Substitutions in a nanobody modelled against the Sen15 domain of a Glossina tRNA-splicing endonuclease

The surface covered by the binder was a mixed one. Greasy and aromatic side chains from a helix, neighbouring strands and a loop lay beside a loop rich in acidic residues, so the site offered both a place to bury hydrophobic groups and a place for positive charge and hydrogen bonds. It belonged to the Sen15 domain-containing subunit of tRNA-splicing endonuclease from Glossina, an enzyme that removes introns from precursor tRNAs. No binding was measured for any design discussed here; the structures and the outcomes alike were computed.

Target sequence: MNFITMLKDFQSMGCTDQSKCAVACRVYMDLVEDKRYTDIKKIFDENLNIIYLKSQFSTTGLVTILPTLDCQEVDFQLIEQLQSKNENKSLTLAICDTSSNILYYKLTNGFVEKT

The binder was a nanobody, numbered sequentially along the chain shown rather than by an antibody scheme.
Starting design: DVQLVESGGGLVQAGGSLRVSCAASGRTDSIAQSGWFRQAPGKEREFVAAIILIIDRTYYADSVKGRFTISRDSAKNTVYLQMNSLKPEDTAVYYCAASSSFTVRGIRSALAWGYWGQGTQVTVSS

Here is the predicted structure of the unmutated complex.
């Protein structure tokens, strides 16, 4: 499946931010092509206005991945809110640069213990 | 409302070392990036170093790379700038900065920073 066809899939989710759709699509295709993850769910959170990815059948457990452009500002409160929504507490940040290189950063429960 | 207080500035001979500290108070659990800028008399404020705390990545201006090291002590809500091999050109007021968000590409721009300290003077004599 080519990038343009998959991009339309992301655009149909309700997110009107085209750069969020594009970076999510690129990260999705990288994950699928590298075969590190299977059964990747695409999720649009209307309240946070973000697209993120979840794998339910990873060999390393359930993984939540937040696609991000390296020029995007990432709010710490957004990270905490997304960690709260994910019961497994594993969050990975995928940062895509202008050359389409993606670096993955696994985050833990931040610095503050949740109550 | 985050407040930042710098300390550790002073007079040092060229070739010497100095460590400046930035203690954060208030809503410190919301700080995503911390860094240092400096301003010499008659010059614009310039980026020195930064750390994105949740991914533990550091960034340096070319002029200080290899000589300065940014680090943190999360238990004390404090960020340090260790300055080695100091030159007279390093003379400036050093400002601590922080933000509740982070950006990789924009981290060197003063516009990426929401909180600022009042500065500490560093003077390097020849």
């Amino acid at each position: 499946m080519n990038f343009i066809t998959m991009l339309k899939d992301f655009q149909s989710m309700g997110c009107t931010d085209q750069s969020k759709c594009a970076v999510a699509c690129r990260v999705y295709m990288d994950l699928v092509e590298d075969k590190r993850y299977t059964d990747i769910k695409k999720i649009f959170d209307e309240n946070l206005n973000i697209i993120y990815l979840k794998s339910q059948f990873s060999t390393t457990g359930l993984v939540t991945i937040l696609p991000t452009l390296d020029c995007q500002e990432v709010d710490f409160q957004l990270i905490e809110q997304l960690q709260s929504k994910n019961e497994n507490k594993s969050l990975t940040l995928a940062i895509c640069d202008t050359s389409s290189n993606i670096l993955y950063y696994k985050l833990t429960n931040g610095f503050v213990e949740k109550t | 409302d985050v407040q930042l207080v710098e300390s550790g500035g002073g007079l040092v001979q060229a070739g010497g070392s100095l460590r400046v500290s930035c203690a954060a108070s208030g809503r410190t659990d919301s700080i995503a990036q911390s860094g240092w800028f400096r301003q010499a008399p008659g010059k614009e404020r310039e980026f020195v170093a930064a750390i994105i705390l949740i991914i533990d990545r550091t960034y340096y201006a070319d002029s200080v790379k290899g000589r300065f090291t940014i680090s943190r002590d999360s238990a004390k809500n404090t960020v340090y700038l260790q300055m080695n091999s100091l030159k007279p050109e390093d003379t400036a007021v050093y400002y601590c900065a922080a933000s509740s968000s982070f950006t990789v590409r924009g981290i060197r721009s003063a516009l990426a920073w929401g909180y600022w300290g009042q500065g500490t003077q560093v003077t390097v004599s020849s």

In the starting model, the second binding loop (CDR2) of the nanobody placed Leu53 on target Phe111, Ile54 on Phe76 and Ile55 on Tyr105, while Arg57 hydrogen-bonded to Tyr105. The third loop (CDR3) ran along the acidic side. There Ser101 met Glu73, Phe102 lay on Val74 and Leu93, Val104 contacted Asp70 and Ile95, and Arg105 formed a salt bridge with Asp70. Backbone hydrogen bonds joined Ser100, Phe102, Val104 and Arg105 to the target. This design was the first reference.

The first trial combined R27L/I55F. Arg27, in the first loop (CDR1), only grazed target Gln77, whereas Ile55 rested against Tyr105. Within the binding region of the nanobody, the pair was predicted to disfavor binding to the target, by a large margin, and the reference was kept. The new interface could not be modelled with confidence, so its contacts are unknown. The broader, flat ring of Phe may have suited the space beside Tyr105 less well than Ile, but the loss of Arg27 was not tested separately.

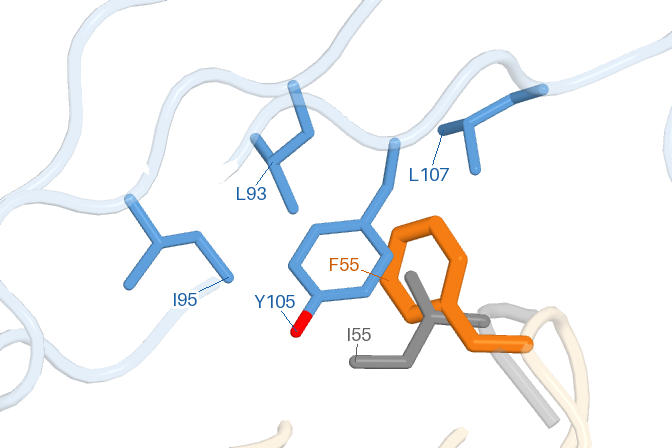
I55F laid onto the earlier design's pose, with the old side chain in gray, the new one in orange and target residues Leu93, Ile95, Tyr105 and Leu107 in blue. Only one of the repeated predictions is pictured each time, with dashes for its possible hydrogen bonds; the text follows the consensus of the predictions, so the two can differ.

The second trial made S30T/I55H. Ser30 in CDR1 lightly touched target Phe76, and Ile55 again covered Tyr105. Predicted binding to the target, given S30T/I55H, dropped plainly, and the reference stood. Here too the model gave no reliable placement. His is more polar than Ile and was probably a poorer hydrophobic partner, although the share of S30T remains open.

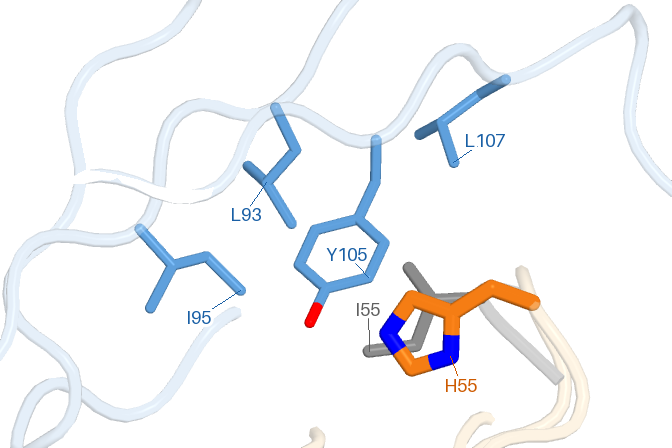
I55H laid onto the earlier design's pose, near target residues Leu93, Ile95, Tyr105 and Leu107.

The third trial joined S30N/F102L. Ser30 made the same slight contact with Phe76, while Phe102 in CDR3 covered Val74 and Leu93 and paired with Val74 through its backbone. Introducing S30N/F102L was predicted to lower binding to the target by a large amount, so the reference did not change. The altered contacts could not be assigned with confidence. Leu is hydrophobic but smaller than Phe and not aromatic, which may have left Val74 and Leu93 less well covered.

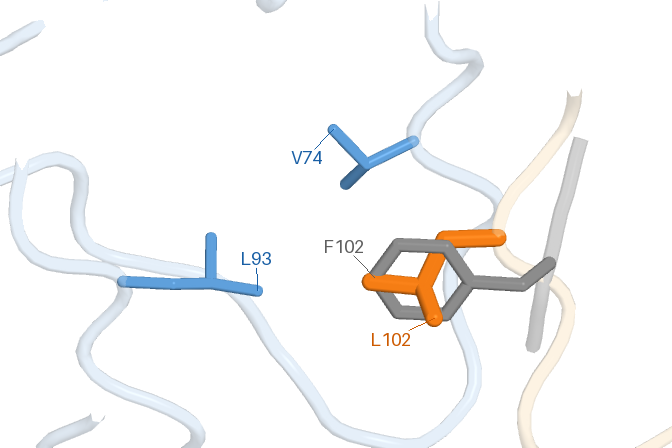
F102L beside target residues Val74 and Leu93.

In the fourth trial, F102L was paired with a different partner, as S100Q/F102L. Ser100 was joined to target Phe76 by a backbone-to-backbone hydrogen bond, and Phe102 held its place on Val74 and Leu93. With S100Q/F102L made in this binder, predicted binding to the target went down, again by a large amount, and the reference was retained. No dependable interface was available for comparison. The loss of the Phe ring is a plausible common cause with the preceding trial, but F102L was never tried alone.

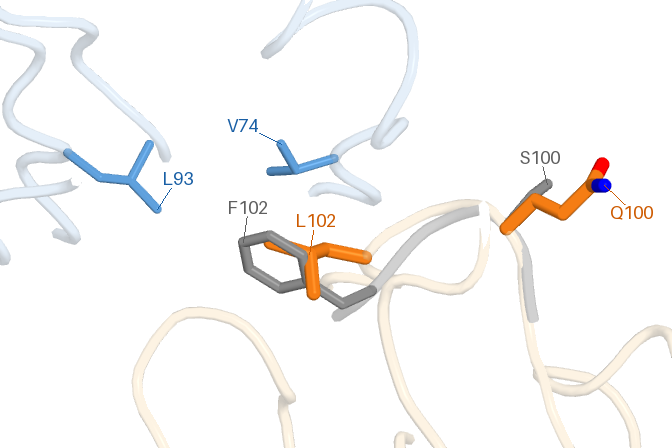
S100Q/F102L laid onto the earlier design's pose, with target residues Val74 and Leu93.

The fifth trial tested R57N/F102H. Arg57 in CDR2 hydrogen-bonded to target Tyr105, and Phe102 made the contacts already described. The predicted consequence of R57N/F102H was greatly weakened binding, and the reference remained in place. The interface was once more too uncertain to read. His keeps a ring but is smaller and more polar than Phe, which probably suited the hydrophobic Leu93 poorly; R57N may also have contributed.

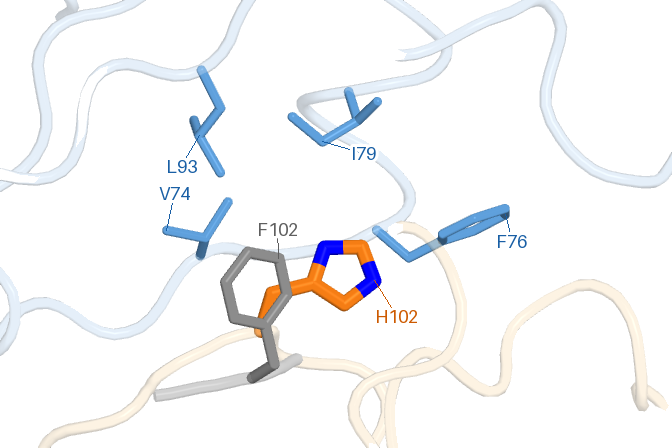
F102H laid onto the earlier design's pose, near target residues Val74, Phe76, Ile79 and Leu93.

The sixth trial introduced D29S/G106R. Asp29 in CDR1 only brushed target Phe76 and Val112, and Gly106 in CDR3 had no steady contact. The D29S/G106R variant was built from the reference, and toward the target it was predicted to be plainly the stronger binder. It became the new reference. Ser29 still brushed Phe76, and Arg106 made no steady contact. Elsewhere, binder Ser74 gained contact with Glu113, and Thr103 with Cys71 and Gln72. Removing a negative charge near Glu113 may have helped, but the two substitutions were not separated.

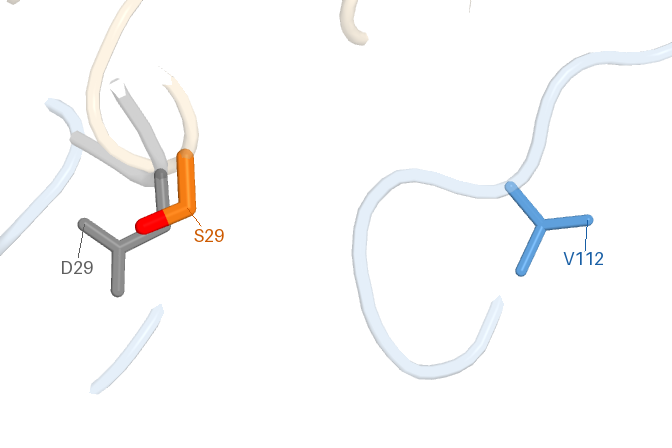
D29S near target residue Val112.

The seventh trial placed I54E/S101N in this updated reference. Ile54 now made only light contact with target Ile79 and Leu107, while Ser101 hydrogen-bonded to Glu73 and lay against Glu73 and Asp75. Within the binding region, I54E/S101N was predicted to disfavor binding strongly, and the reference was unchanged. The new contacts could not be modelled reliably. A charged Glu was likely a poor match for the hydrophobic Ile79 and Leu107, though S101N could have played a part.

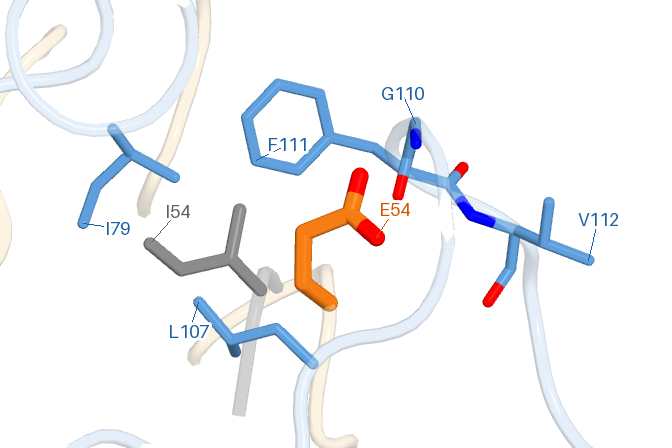
I54E laid onto the earlier design's pose, with target residues Ile79, Leu107, Gly110, Phe111 and Val112.

The eighth trial made S30E/S101R. Ser30 grazed target Phe76, and Ser101 kept its hydrogen bond to Glu73 and its contacts with Glu73 and Asp75. Predicted binding to the target, given S30E/S101R, dropped plainly, leaving the reference as it was. Yet Arg101 formed salt bridges with both Glu73 and Asp75, while Glu30 lightly touched Phe76 and Gln77. The new salt bridges do not explain the decline; a possible cost was the acidic Glu30, which found no charged partner.

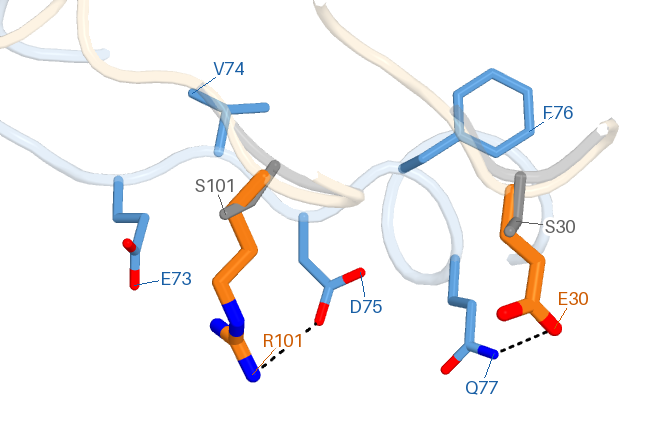
S30E/S101R near target residues Glu73, Val74, Asp75, Phe76 and Gln77.

The ninth trial was a single substitution, S34M. Ser34, in CDR1, had no steady contact with the target. Introducing S34M was predicted to raise binding to the target plainly, and the variant was carried forward as the reference. Met34 lay against target Phe111, where binder Ala24 and Thr28 also gained contact, and the Thr28 side chain hydrogen-bonded to the backbone of Val112. Ser74 lost its contact with Glu113. The larger, hydrophobic Met probably gave Phe111 a better-filled surface than the small, polar Ser.

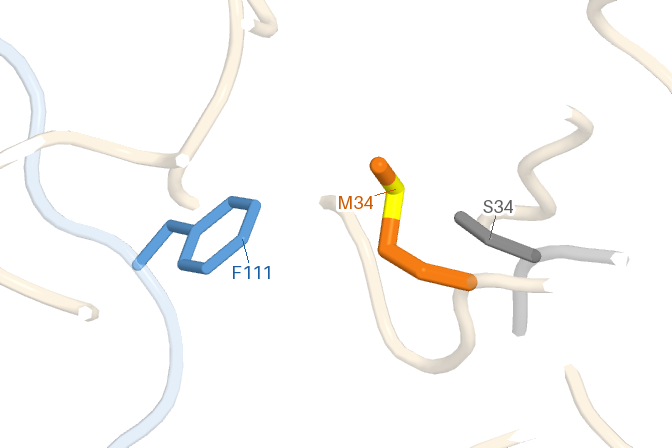
S34M beside target residue Phe111.

The tenth trial was L53G, also made alone. Leu53 in CDR2 lay on target Phe111, and its backbone hydrogen-bonded to Thr108. With L53G made in this binder, predicted binding to the target went down plainly, and the reference was kept. Gly53 retained the backbone hydrogen bond but lost the contact with Phe111. The contacts of Ala24 and Thr28 with Phe111 also disappeared, as did the hydrogen bond from Thr28 to Val112. The likely reason is the missing hydrophobic side chain.

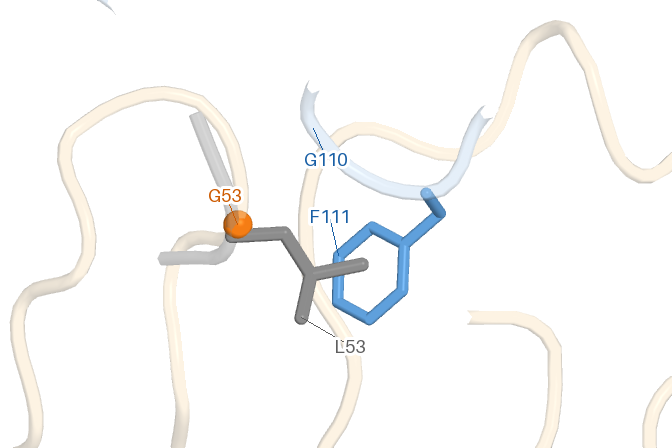
L53G near target residues Gly110 and Phe111.

The eleventh trial altered two CDR3 positions, S100V/R105N. Ser100 was paired with target Phe76 through the backbone. Arg105 was paired with Asp70 in the same way, touched Asp70 and Cys71, and formed a salt bridge with Asp70. The predicted consequence of S100V/R105N was plainly weakened binding, and the reference stood. Both backbone pairings survived, as did the contacts of residue 105 with Asp70 and Cys71, but the salt bridge was gone. Neutral Asn could not replace the charge of Arg, a probable though not isolated cause.

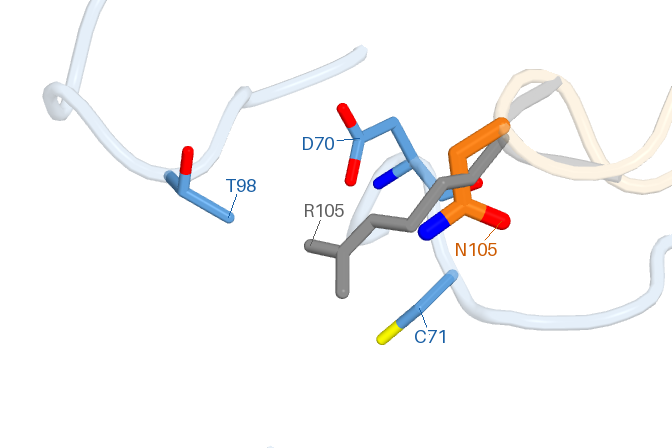
R105N near target residues Asp70, Cys71 and Thr98.

The twelfth trial was S29W. Ser29, in CDR1, lay against target Glu113. The S29W variant was built from the reference, and toward the target it was predicted to be neither appreciably stronger nor weaker; the reference was retained. Trp29 kept the contact with Glu113 and added one with Phe76. The extra aromatic contact evidently brought no net predicted gain, and the contacts do not show what offset it.

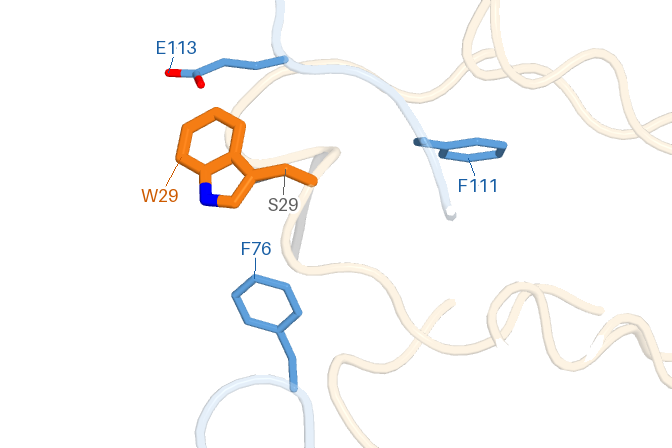
S29W near target residues Phe76, Phe111 and Glu113.

The thirteenth trial combined I55V/S100L. Ile55 covered target Tyr105, and Ser100 was held to Phe76 by its backbone. Within the binding region, the pair was predicted to disfavor binding by a large margin, so the reference persisted. Both of these interactions survived. Ile54 gained contact with Phe76, and the Arg72 side chain a hydrogen bond to the backbone of Gly110, but Ala24 and Thr28 lost Phe111, and Thr28 its bond to Val112. Val is slightly smaller than Ile and may have filled the site less well, although S100L may equally have been responsible.

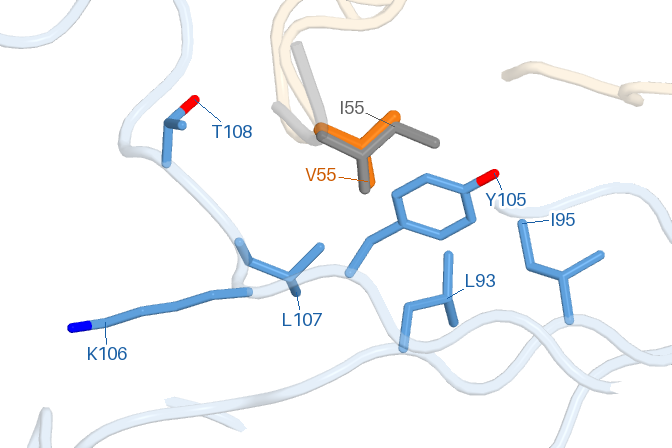
I55V near target residues Leu93, Ile95, Tyr105, Lys106, Leu107 and Thr108.

The fourteenth trial made S30E/S100I. Ser30 now lay firmly on target Phe76, to which Ser100 was also joined through its backbone. Predicted binding to the target, given S30E/S100I, dropped plainly, and the reference was not replaced. The backbone pairing held, but Glu30 only skimmed Phe76 and Gln77. The remaining changes matched those of the preceding trial, including the losses at Phe111 and Val112. A charged Glu was probably a poor partner for Phe76, with the effect of S100I unresolved.

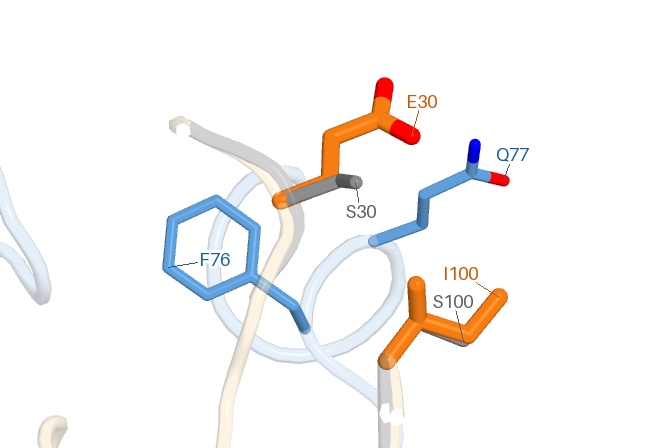
S30E/S100I near target residues Phe76 and Gln77.

The fifteenth trial introduced I54L/S101I. Ile54 lay on target Leu107 and hydrogen-bonded to Thr108 through its backbone, while Ser101 hydrogen-bonded to Glu73 and touched Glu73 and Asp75. Introducing I54L/S101I was predicted to lower binding to the target plainly, and the reference was held. Leu54 kept the backbone bonds but moved its contact from Leu107 to Phe76. Ile101 still touched both acids without the hydrogen bond, and Thr103 lost Gln72. A hydrophobic side chain beside two acids was a likely weakness, but I54L cannot be excluded.

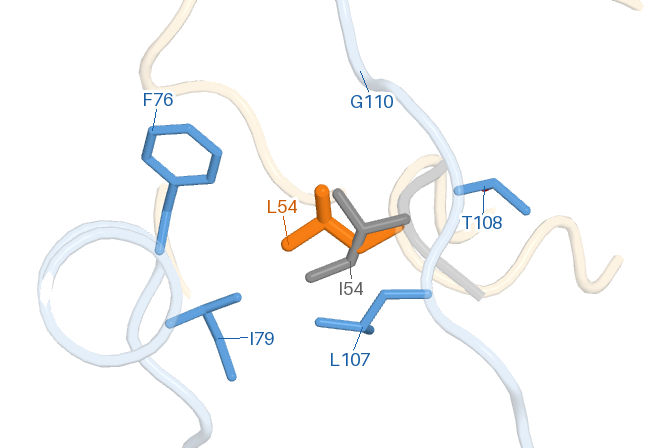
I54L near target residues Phe76, Ile79, Leu107, Thr108 and Gly110.

The sixteenth trial was T103K alone. Thr103, in CDR3, touched target Cys71 and Gln72. With T103K made in this binder, predicted binding to the target went down plainly, and the reference was unaltered. Lys103 kept both contacts and added one with Glu73, but no salt bridge was seen. The contacts therefore do not explain the decline.

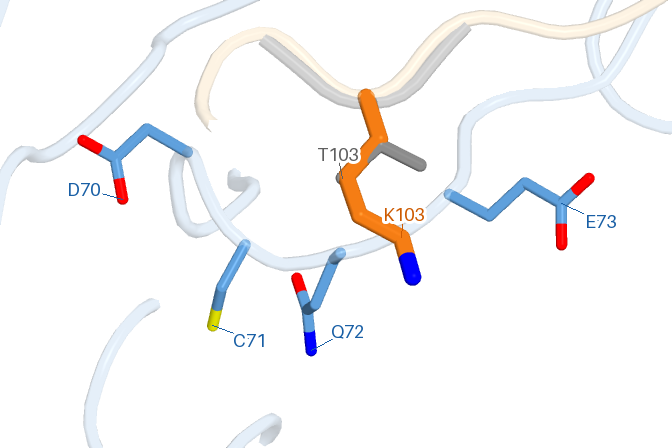
T103K near target residues Asp70, Cys71, Gln72 and Glu73.

The seventeenth trial joined A32L/R57H. Ala32 in CDR1 had no steady contact, while Arg57 in CDR2 touched target Tyr105 and hydrogen-bonded to it. The predicted consequence of A32L/R57H was greatly strengthened binding, and the variant became the reference. Leu32 reached Asp75 and Phe76; His57 stayed on Tyr105 but without the hydrogen bond. The added hydrophobic contact with Phe76 may have outweighed that loss, although neither substitution was tested alone.

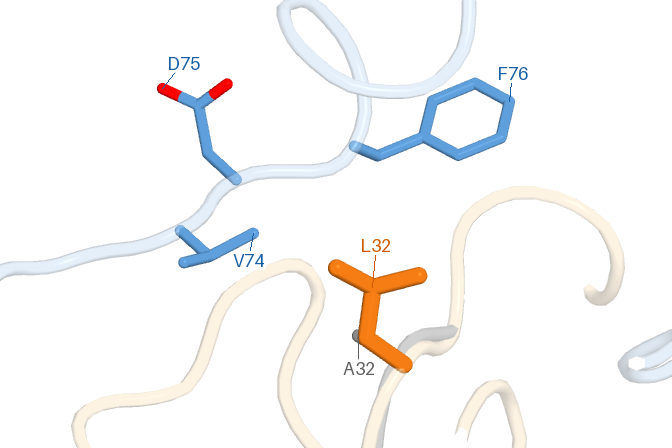
A32L near target residues Val74, Asp75 and Phe76.

This last variant was the best design overall, predicted to bind far better than the starting design. It carried D29S, A32L, S34M, R57H and G106R.
Final design: DVQLVESGGGLVQAGGSLRVSCAASGRTSSILQMGWFRQAPGKEREFVAAIILIIDHTYYADSVKGRFTISRDSAKNTVYLQMNSLKPEDTAVYYCAASSSFTVRRIRSALAWGYWGQGTQVTVSS

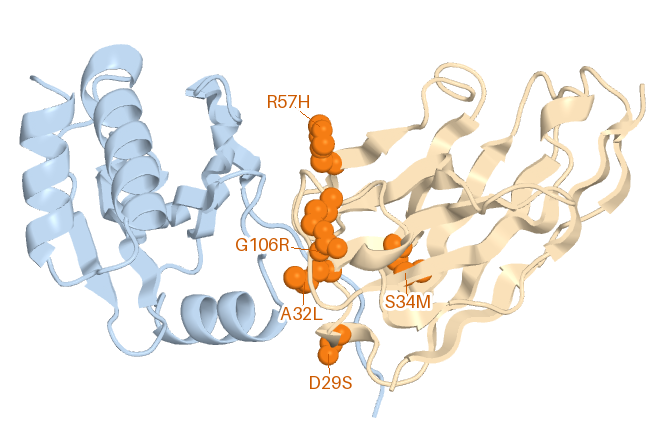
The whole final complex, with the target in pale blue, the binder in pale orange and the side chains that differ from the start as orange spheres.

Taken together, the predictions favored a binder that met this target with hydrophobic side chains on one side and a positive charge with hydrogen bonds on the other. The clearest evidence concerned Phe111, where single substitutions supported Met34 and Leu53; a small or polar residue at either position was predicted to be inferior. Leu32 against Phe76 and His57 against Tyr105 were favored only as a pair. Ile was the best residue tried at 54 and 55, and Phe at 102, where Leu and His both accompanied large predicted losses. These comparisons all involved second substitutions, so they are suggestive rather than proven.

On the acidic side, the predictions favored Arg105 opposite Asp70, and Ser101, small and able to hydrogen-bond, beside Glu73 and Asp75. Asn, Arg and Ile at 101 all appeared in weaker variants, so adding charge there was no assured gain. Thr103 was preferred to Lys in a direct test. Ser100 was best left alone: its backbone pairing survived Val, Leu and Ile, yet every variant carrying a change there was predicted to be weaker. Position 29 tolerated Ser or Trp equally. The substitutions to avoid were Gly at 53 and Lys at 103 and, with less certainty, acidic residues at 30 and 54, polar or smaller replacements for Phe102, and the loss of charge at 105.